Client: The target is Large polyvalent protein-associated domain-containing protein, from bacteria: MDEIFHKTFTFAKQLAKGFYFGVWAKSPPQCPAFGGEVVHITREGWEHIIDDTARTRNDVLGRLFTLERAKKLLEEAAAFQDHRERTDLPQKVEYWMFEAVVAEVKIRVVVRSIAGGQKHFLSVVKKGTIEKELV

The starting nanobody is: QVQLVESGGGLVQAGGSLRLSCAASGITVRNYAMGWYRQAPGKERELVAGILPGSSSGYYADSVKGRFTISRDNAKNTVYLQMNSLKPEDTAVYYCAAANSVLDGFLYWGQGTQVTVSS

Co-folded model of the target and the binder:
Amino acid sequence: MDEIFHKTFTFAKQLAKGFYFGVWAKSPPQCPAFGGEVVHITREGWEHIIDDTARTRNDVLGRLFTLERAKKLLEEAAAFQDHRERTDLPQKVEYWMFEAVVAEVKIRVVVRSIAGGQKHFLSVVKKGTIEKELV
Amino acid sequence: QVQLVESGGGLVQAGGSLRLSCAASGITVRNYAMGWYRQAPGKERELVAGILPGSSSGYYADSVKGRFTISRDNAKNTVYLQMNSLKPEDTAVYYCAAANSVLDGFLYWGQGTQVTVSS
Repeated sequence: MDEIFHKTFTFAKQLAKGFYFGVWAKSPPQCPAFGGEVVHITREGWEHIIDDTARTRNDVLGRLFTLERAKKLLEEAAAFQDHRERTDLPQKVEYWMFEAVVAEVKIRVVVRSIAGGQKHFLSVVKKGTIEKELV
Repeated sequence: QVQLVESGGGLVQAGGSLRLSCAASGITVRNYAMGWYRQAPGKERELVAGILPGSSSGYYADSVKGRFTISRDNAKNTVYLQMNSLKPEDTAVYYCAAANSVLDGFLYWGQGTQVTVSS
């Protein structure tokens, strides 16, 4: 049981890392919601996605399998759904939240900027499936 | 019951091409991470190529990059591995693999198809 899950997690992480750094980071999205501004794909974003200190590994696995959908969302999104600024920190930190259905799955993507700097991908989560459910 | 059935293996001369197919049932390949592993005699099984759910682009091991292409046909519920410029070192049993974190976290395997590349 644990060995089967370990093999699945290893498979997912290999695929996702190859996609993240080998494909996505080399062609970062020019996001329409930001007037075509590039959203950077960084090591900090990767480390945030694979962080399992506050998440289960199954949760991390789900995020890894959602990365391609996050790419499509950021390439195509004409608007974000929420914008938040942290005012309790020494530096200005802003978040933009996108929610959309991509390839039949509802996802949320978060983009972050620190101290007015470059925007970068921070996280993706699956929020649901709109495929017809079987009874 | 999940089934992955590989086909398209065979004997081919170096420099040749083959296309492997993985017909899936019990899952929807669109929603699964799909990959191809290979295992040569006396070696451990290694990931060769893979694609994330909802993806049209793929991961490739360095040894096959530029020569192999993974693709997905959602209408046929099938995944392909196009193998070009084959070398004797590509000789192995090739296995289709599938996983989805939403359902059960299992890695499903096919039974494999033999690819033999002669000089």

Consultant: All structures and binding outcomes here are computed predictions, unconfirmed by measurement.

Client: What happens with F to T at position 106 and L to I at position 107?

Consultant: The pair is predicted to impair binding. In CDR3, F106 rests against target M1 and I4, whereas the smaller threonine only grazes I4 and T8. Binder I107 keeps the backbone hydrogen bond to target T8 but loses K7 and F11. Packing against target L61 and K126 also disappears. The start remains the running best.

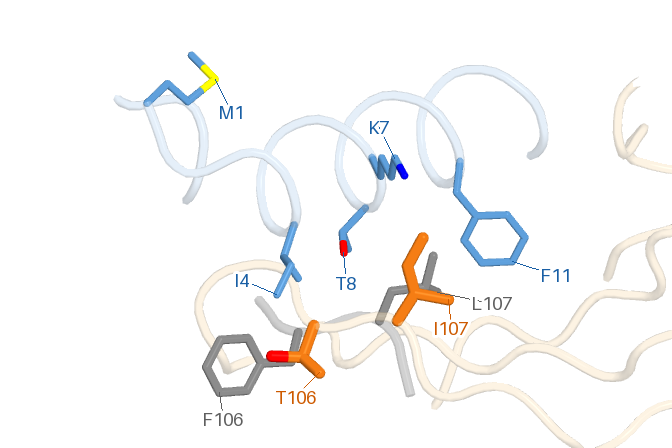
F to T at position 106 and L to I at position 107, with old side chains gray, new ones orange, and target M1, I4, K7, T8 and F11 blue. The close-ups each come from a single predicted structure, whose polar contacts are dashed; the description keeps to bonds found in a majority of the models.

Client: And S to A at position 55 with G to E at position 58?

Consultant: That is computed to be strongly unfavorable. In CDR2, S55 sits against target E68, and G58 brushes target V23. The variant cannot be placed reliably on the target, so its contacts offer no explanation.

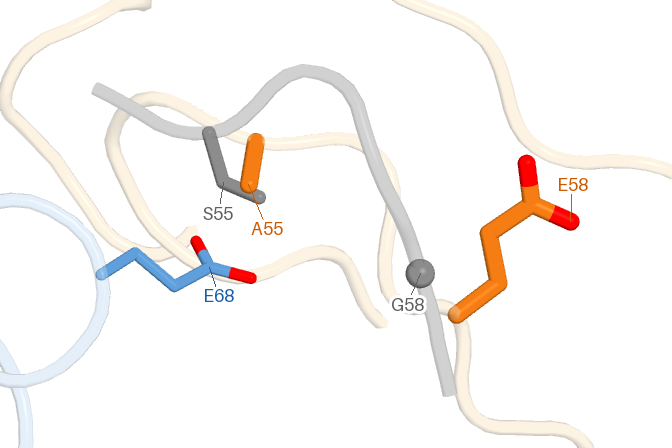
S to A at position 55 and G to E at position 58, with target E68.

Client: What about N to M at position 100 and S to P at position 101?

Consultant: They are predicted to be highly deleterious. Both original CDR3 residues touch target F65, N100 only lightly, and S101 also meets target L61. No dependable binding arrangement emerges. Proline might restrict the loop's backbone, but its effect is not isolated.

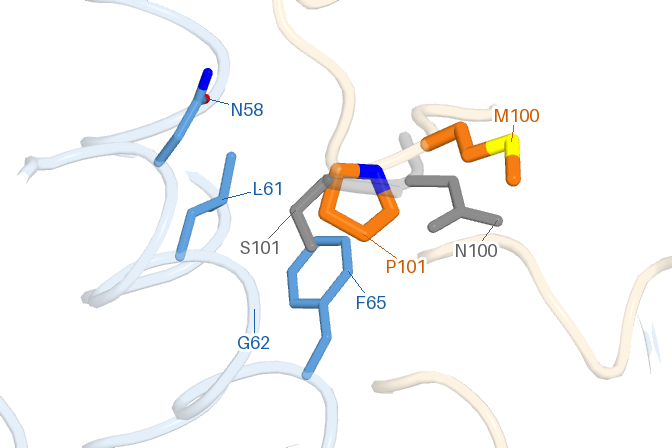
N to M at position 100 and S to P at position 101, with target N58, L61, G62 and F65.

Client: G to Q at position 50, plus A to G at position 99?

Consultant: These are predicted to impair binding severely. G50 in CDR2 grazes target L15, while A99 in CDR3 nestles against target F11 and F65. The variant's placement is uncertain. Glutamine may crowd this hydrophobic patch, while glycine removes a methyl group from it.

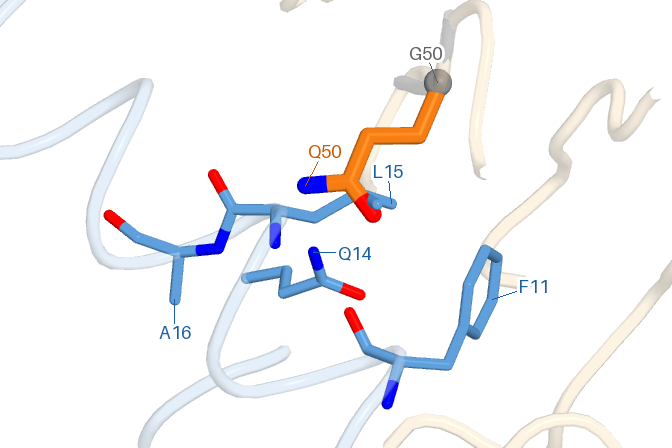
G to Q at position 50, overlaid on the earlier design's pose, with target F11, Q14, L15 and A16.

Client: How does V to D at position 102 fare?

Consultant: It is predicted to be beneficial. This CDR3 valine simply leans on target K126, whereas aspartate forms a salt bridge with it. Pairing opposite charges probably explains the gain, and this variant becomes the running best.

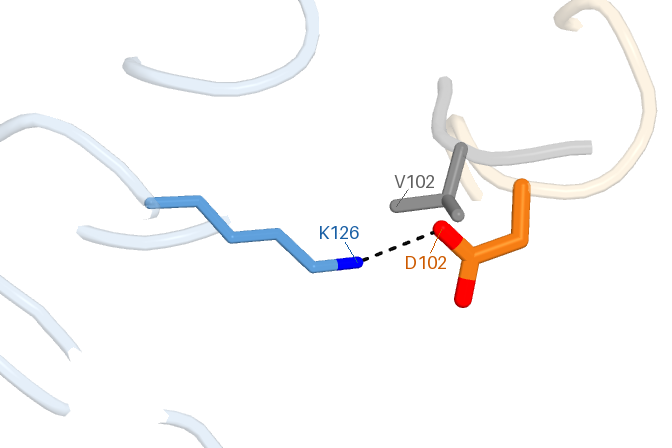
V to D at position 102, with target K126.

Client: What of Y to R at position 59 with L to I at position 107?

Consultant: The combination is computed to be very unfavorable. Y59 in CDR2 contacts target L15, and L107 in CDR3 covers target K7, T8 and F11. No reliable complex is modelled. Arginine may suit the hydrophobic L15 poorly, though isoleucine could also contribute.

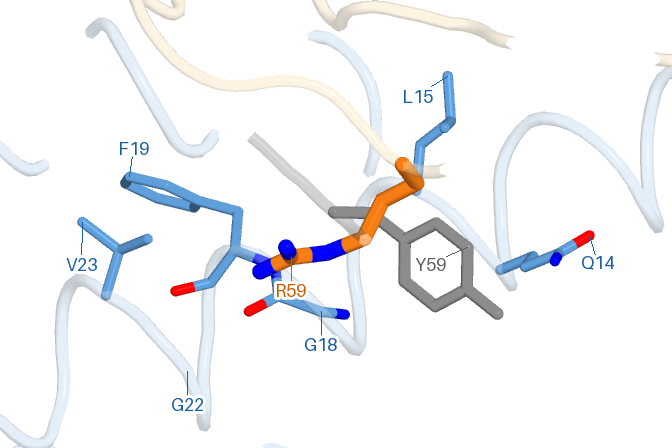
Y to R at position 59, with target Q14, L15, G18, F19, G22 and V23.

Client: And G to A at position 54?

Consultant: This is predicted to improve binding. In the running best, this CDR2 glycine only skims target E68 and K72. Alanine packs against target R69 and makes a backbone hydrogen bond to K72. Its methyl group may fill a small space and steady the loop. The change is carried forward.

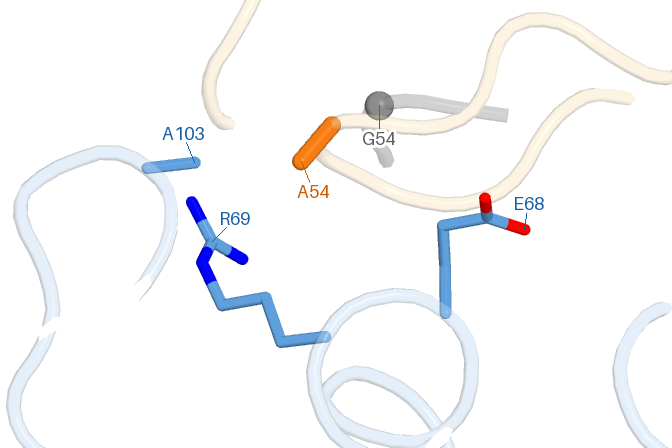
G to A at position 54, with target E68, R69 and A103.

Client: How about R to N at position 30 and S to D at position 56?

Consultant: Together they are computed to be favorable, and both join the running best. R30 in CDR1, initially paired with target E104, has no lasting contact by this stage, and asparagine only brushes target R69 and A103. Position 56 in CDR2 has no stable partner either way, so the contacts leave the gain unexplained.

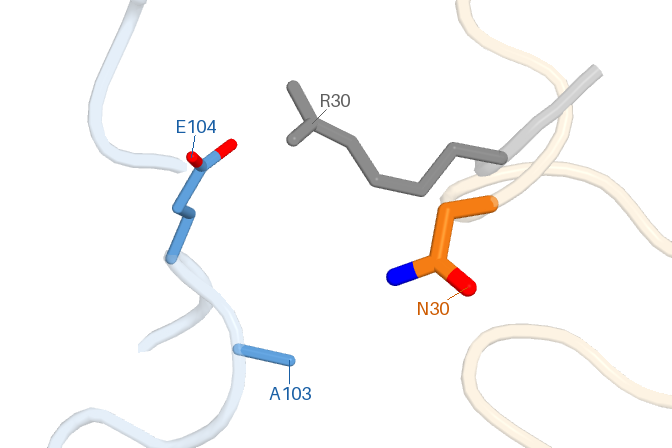
R to N at position 30, with target A103 and E104.

Client: Y to P at position 59, with A to V at position 99?

Consultant: This variant is predicted to be strongly deleterious. Proline in CDR2 keeps tyrosine's contact with target L15 but loses Q14. Valine in CDR3 retains target F11 and F65 and adds T8. Binder S101 gains target F65, but binder A33 and F106 lose target F11 and I4, respectively. The new contacts may come at the expense of the surrounding fit.

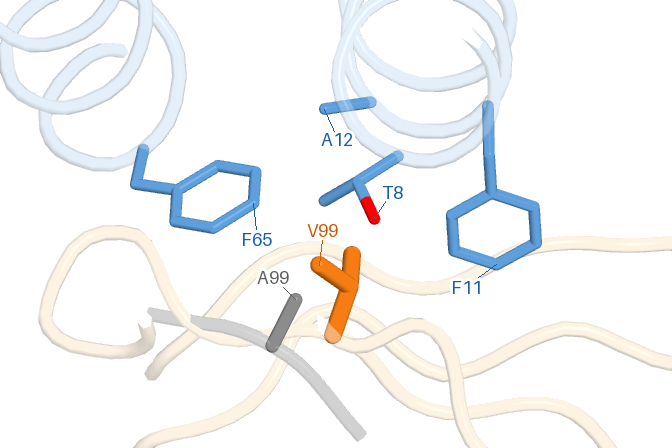
A to V at position 99, with target T8, F11, A12 and F65.

Client: What does N to Y at position 31 do?

Consultant: It is predicted to be neutral. This CDR1 position trades a hydrogen bond to target R69 for one to target E104, plausibly an even exchange. The running best keeps N31.

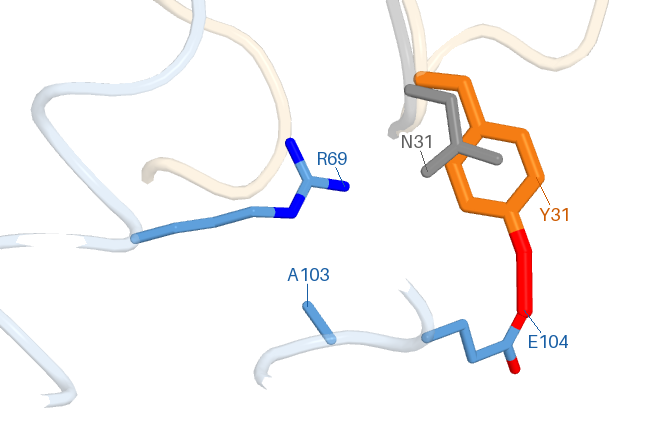
N to Y at position 31, with target R69, A103 and E104.

Client: And A to F at position 54 with D to V at position 102?

Consultant: They are predicted to impair binding greatly. Phenylalanine touches target R69, K72 and A103 but lacks alanine's backbone bond to K72, and binder N31 loses its bond to R69. Valine gives up the salt bridge to target K126. Reversing that earlier gain probably hurts, leaving phenylalanine's share unclear.

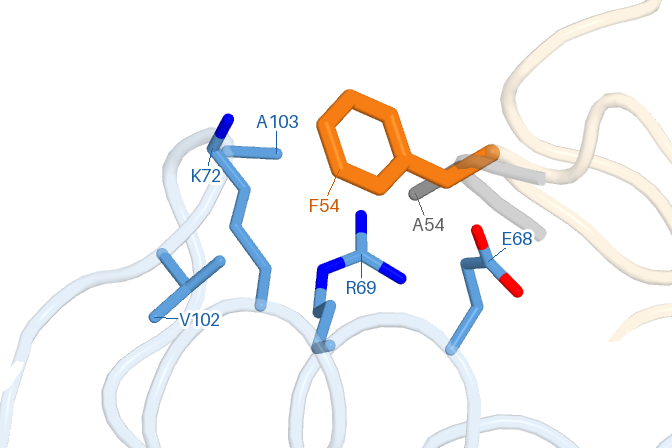
A to F at position 54, with target E68, R69, K72, V102 and A103.

Client: What about S to T at position 101 and L to R at position 103?

Consultant: The pair is predicted to be beneficial and enters the running best. In CDR3, threonine preserves serine's contact with target L61 and adds packing and a backbone hydrogen bond to target N58. Neither residue at position 103 steadily engages the target. The contacts point toward threonine, but neither change is tested alone.

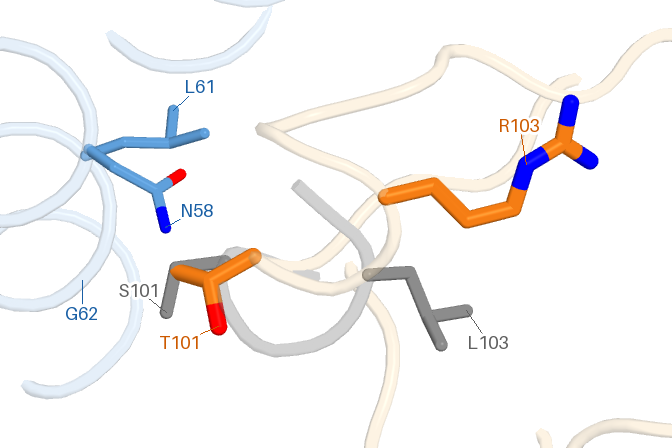
S to T at position 101 and L to R at position 103, with target N58, L61 and G62.

Client: S to R at position 55, plus G to D at position 105?

Consultant: That is computed to be highly unfavorable. S55 in CDR2 hydrogen-bonds to target E68, and the backbone of G105 in CDR3 bonds to target T8. The variant has no trustworthy placement. Either site may lack room for a larger, charged residue, even though arginine could in principle pair with E68.

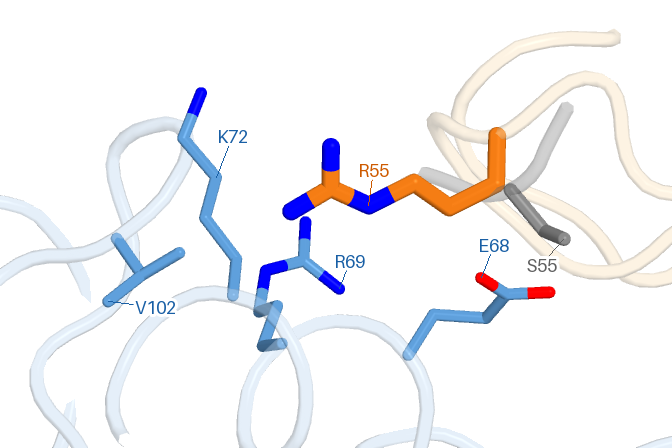
S to R at position 55, with target E68, R69, K72 and V102.

Client: How do S to M at position 57 and D to S at position 104 fare?

Consultant: They are predicted to be severely deleterious. Methionine in CDR2 touches target V23, as serine does. In CDR3, D104 forms a salt bridge with target R57 despite lying near the like-charged target D2, whereas S104 merely grazes target F5. Binder D56 also comes close to target E68. The lost bridge and new repulsion may both matter.

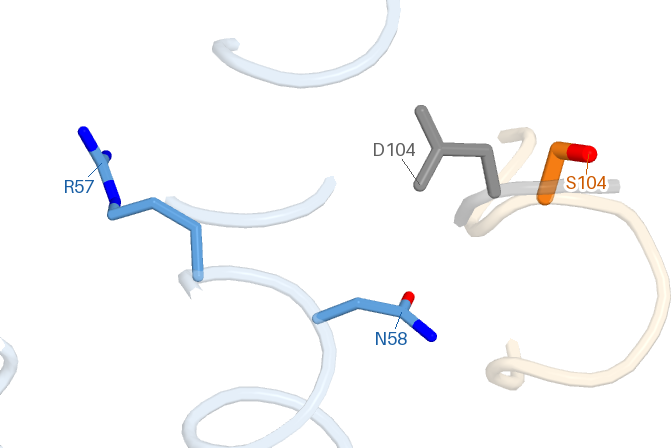
D to S at position 104, with target R57 and N58.

Client: And A to G at position 54?

Consultant: The reversal is predicted to impair binding sharply. Glycine keeps the backbone bond to target K72, but target R69 loses both this CDR2 packing and its hydrogen bond with binder N31. Added contacts from binder L47 to target L15 and binder L107 to target T8 apparently cannot compensate. This suggests the methyl group supports the fit around R69.

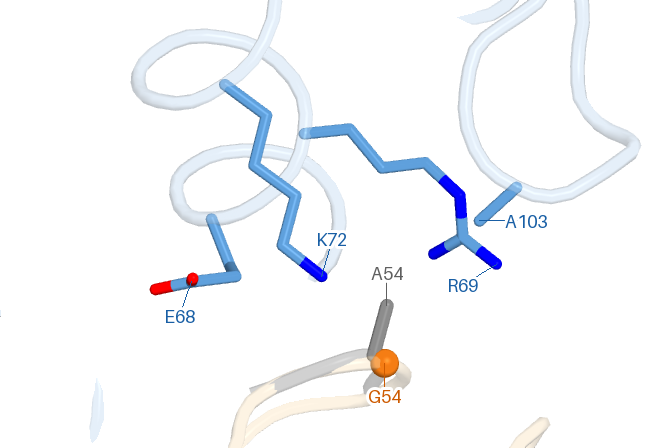
A to G at position 54, with target E68, R69, K72 and A103.

Client: Which design is best overall?

Consultant: The one carrying N30, A54, D56, T101, D102 and R103. Together these changes are predicted to improve binding greatly over the start, with a confidently modelled interface. Its sequence is: QVQLVESGGGLVQAGGSLRLSCAASGITVNNYAMGWYRQAPGKERELVAGILPASDSGYYADSVKGRFTISRDNAKNTVYLQMNSLKPEDTAVYYCAAANTDRDGFLYWGQGTQVTVSS

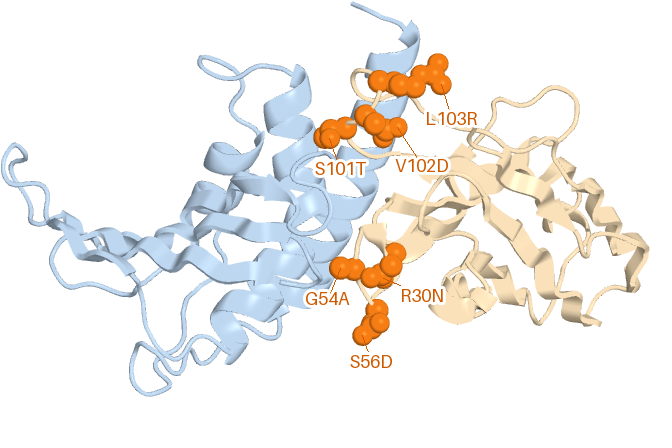
The final complex, with the target pale blue, the binder pale orange, and side chains differing from the start as orange spheres.

Client: What does this target want from a binder?

Consultant: The predictions favor hydrophobic coverage of target F11, L15, F19 and F65. The binder supplies this through small A33 and A99, aromatic Y37 and Y59, and nonpolar L47, L52, P53 and L107, while F106 covers target I4.

Around that patch, they favor alanine at binder position 54 against target R69, and a hydrogen-bonding residue at 31, either asparagine or tyrosine. Aspartate at 102 is favored over valine, although its bridge to target K126 is not among the final modelled contacts. Paired changes lend weaker support to compact S55, T101 and G105, which hydrogen-bond to target E68, N58 and T8, respectively, and to acidic D104 opposite target R57.

The clearest thing to avoid is glycine at 54. The predictions also disfavor variants with proline at 59 or 101, larger residues at 50, 55, 58 or 105, phenylalanine at 54, or replacements for A99, F106 or L107, though each of those warnings rests on changes made in pairs.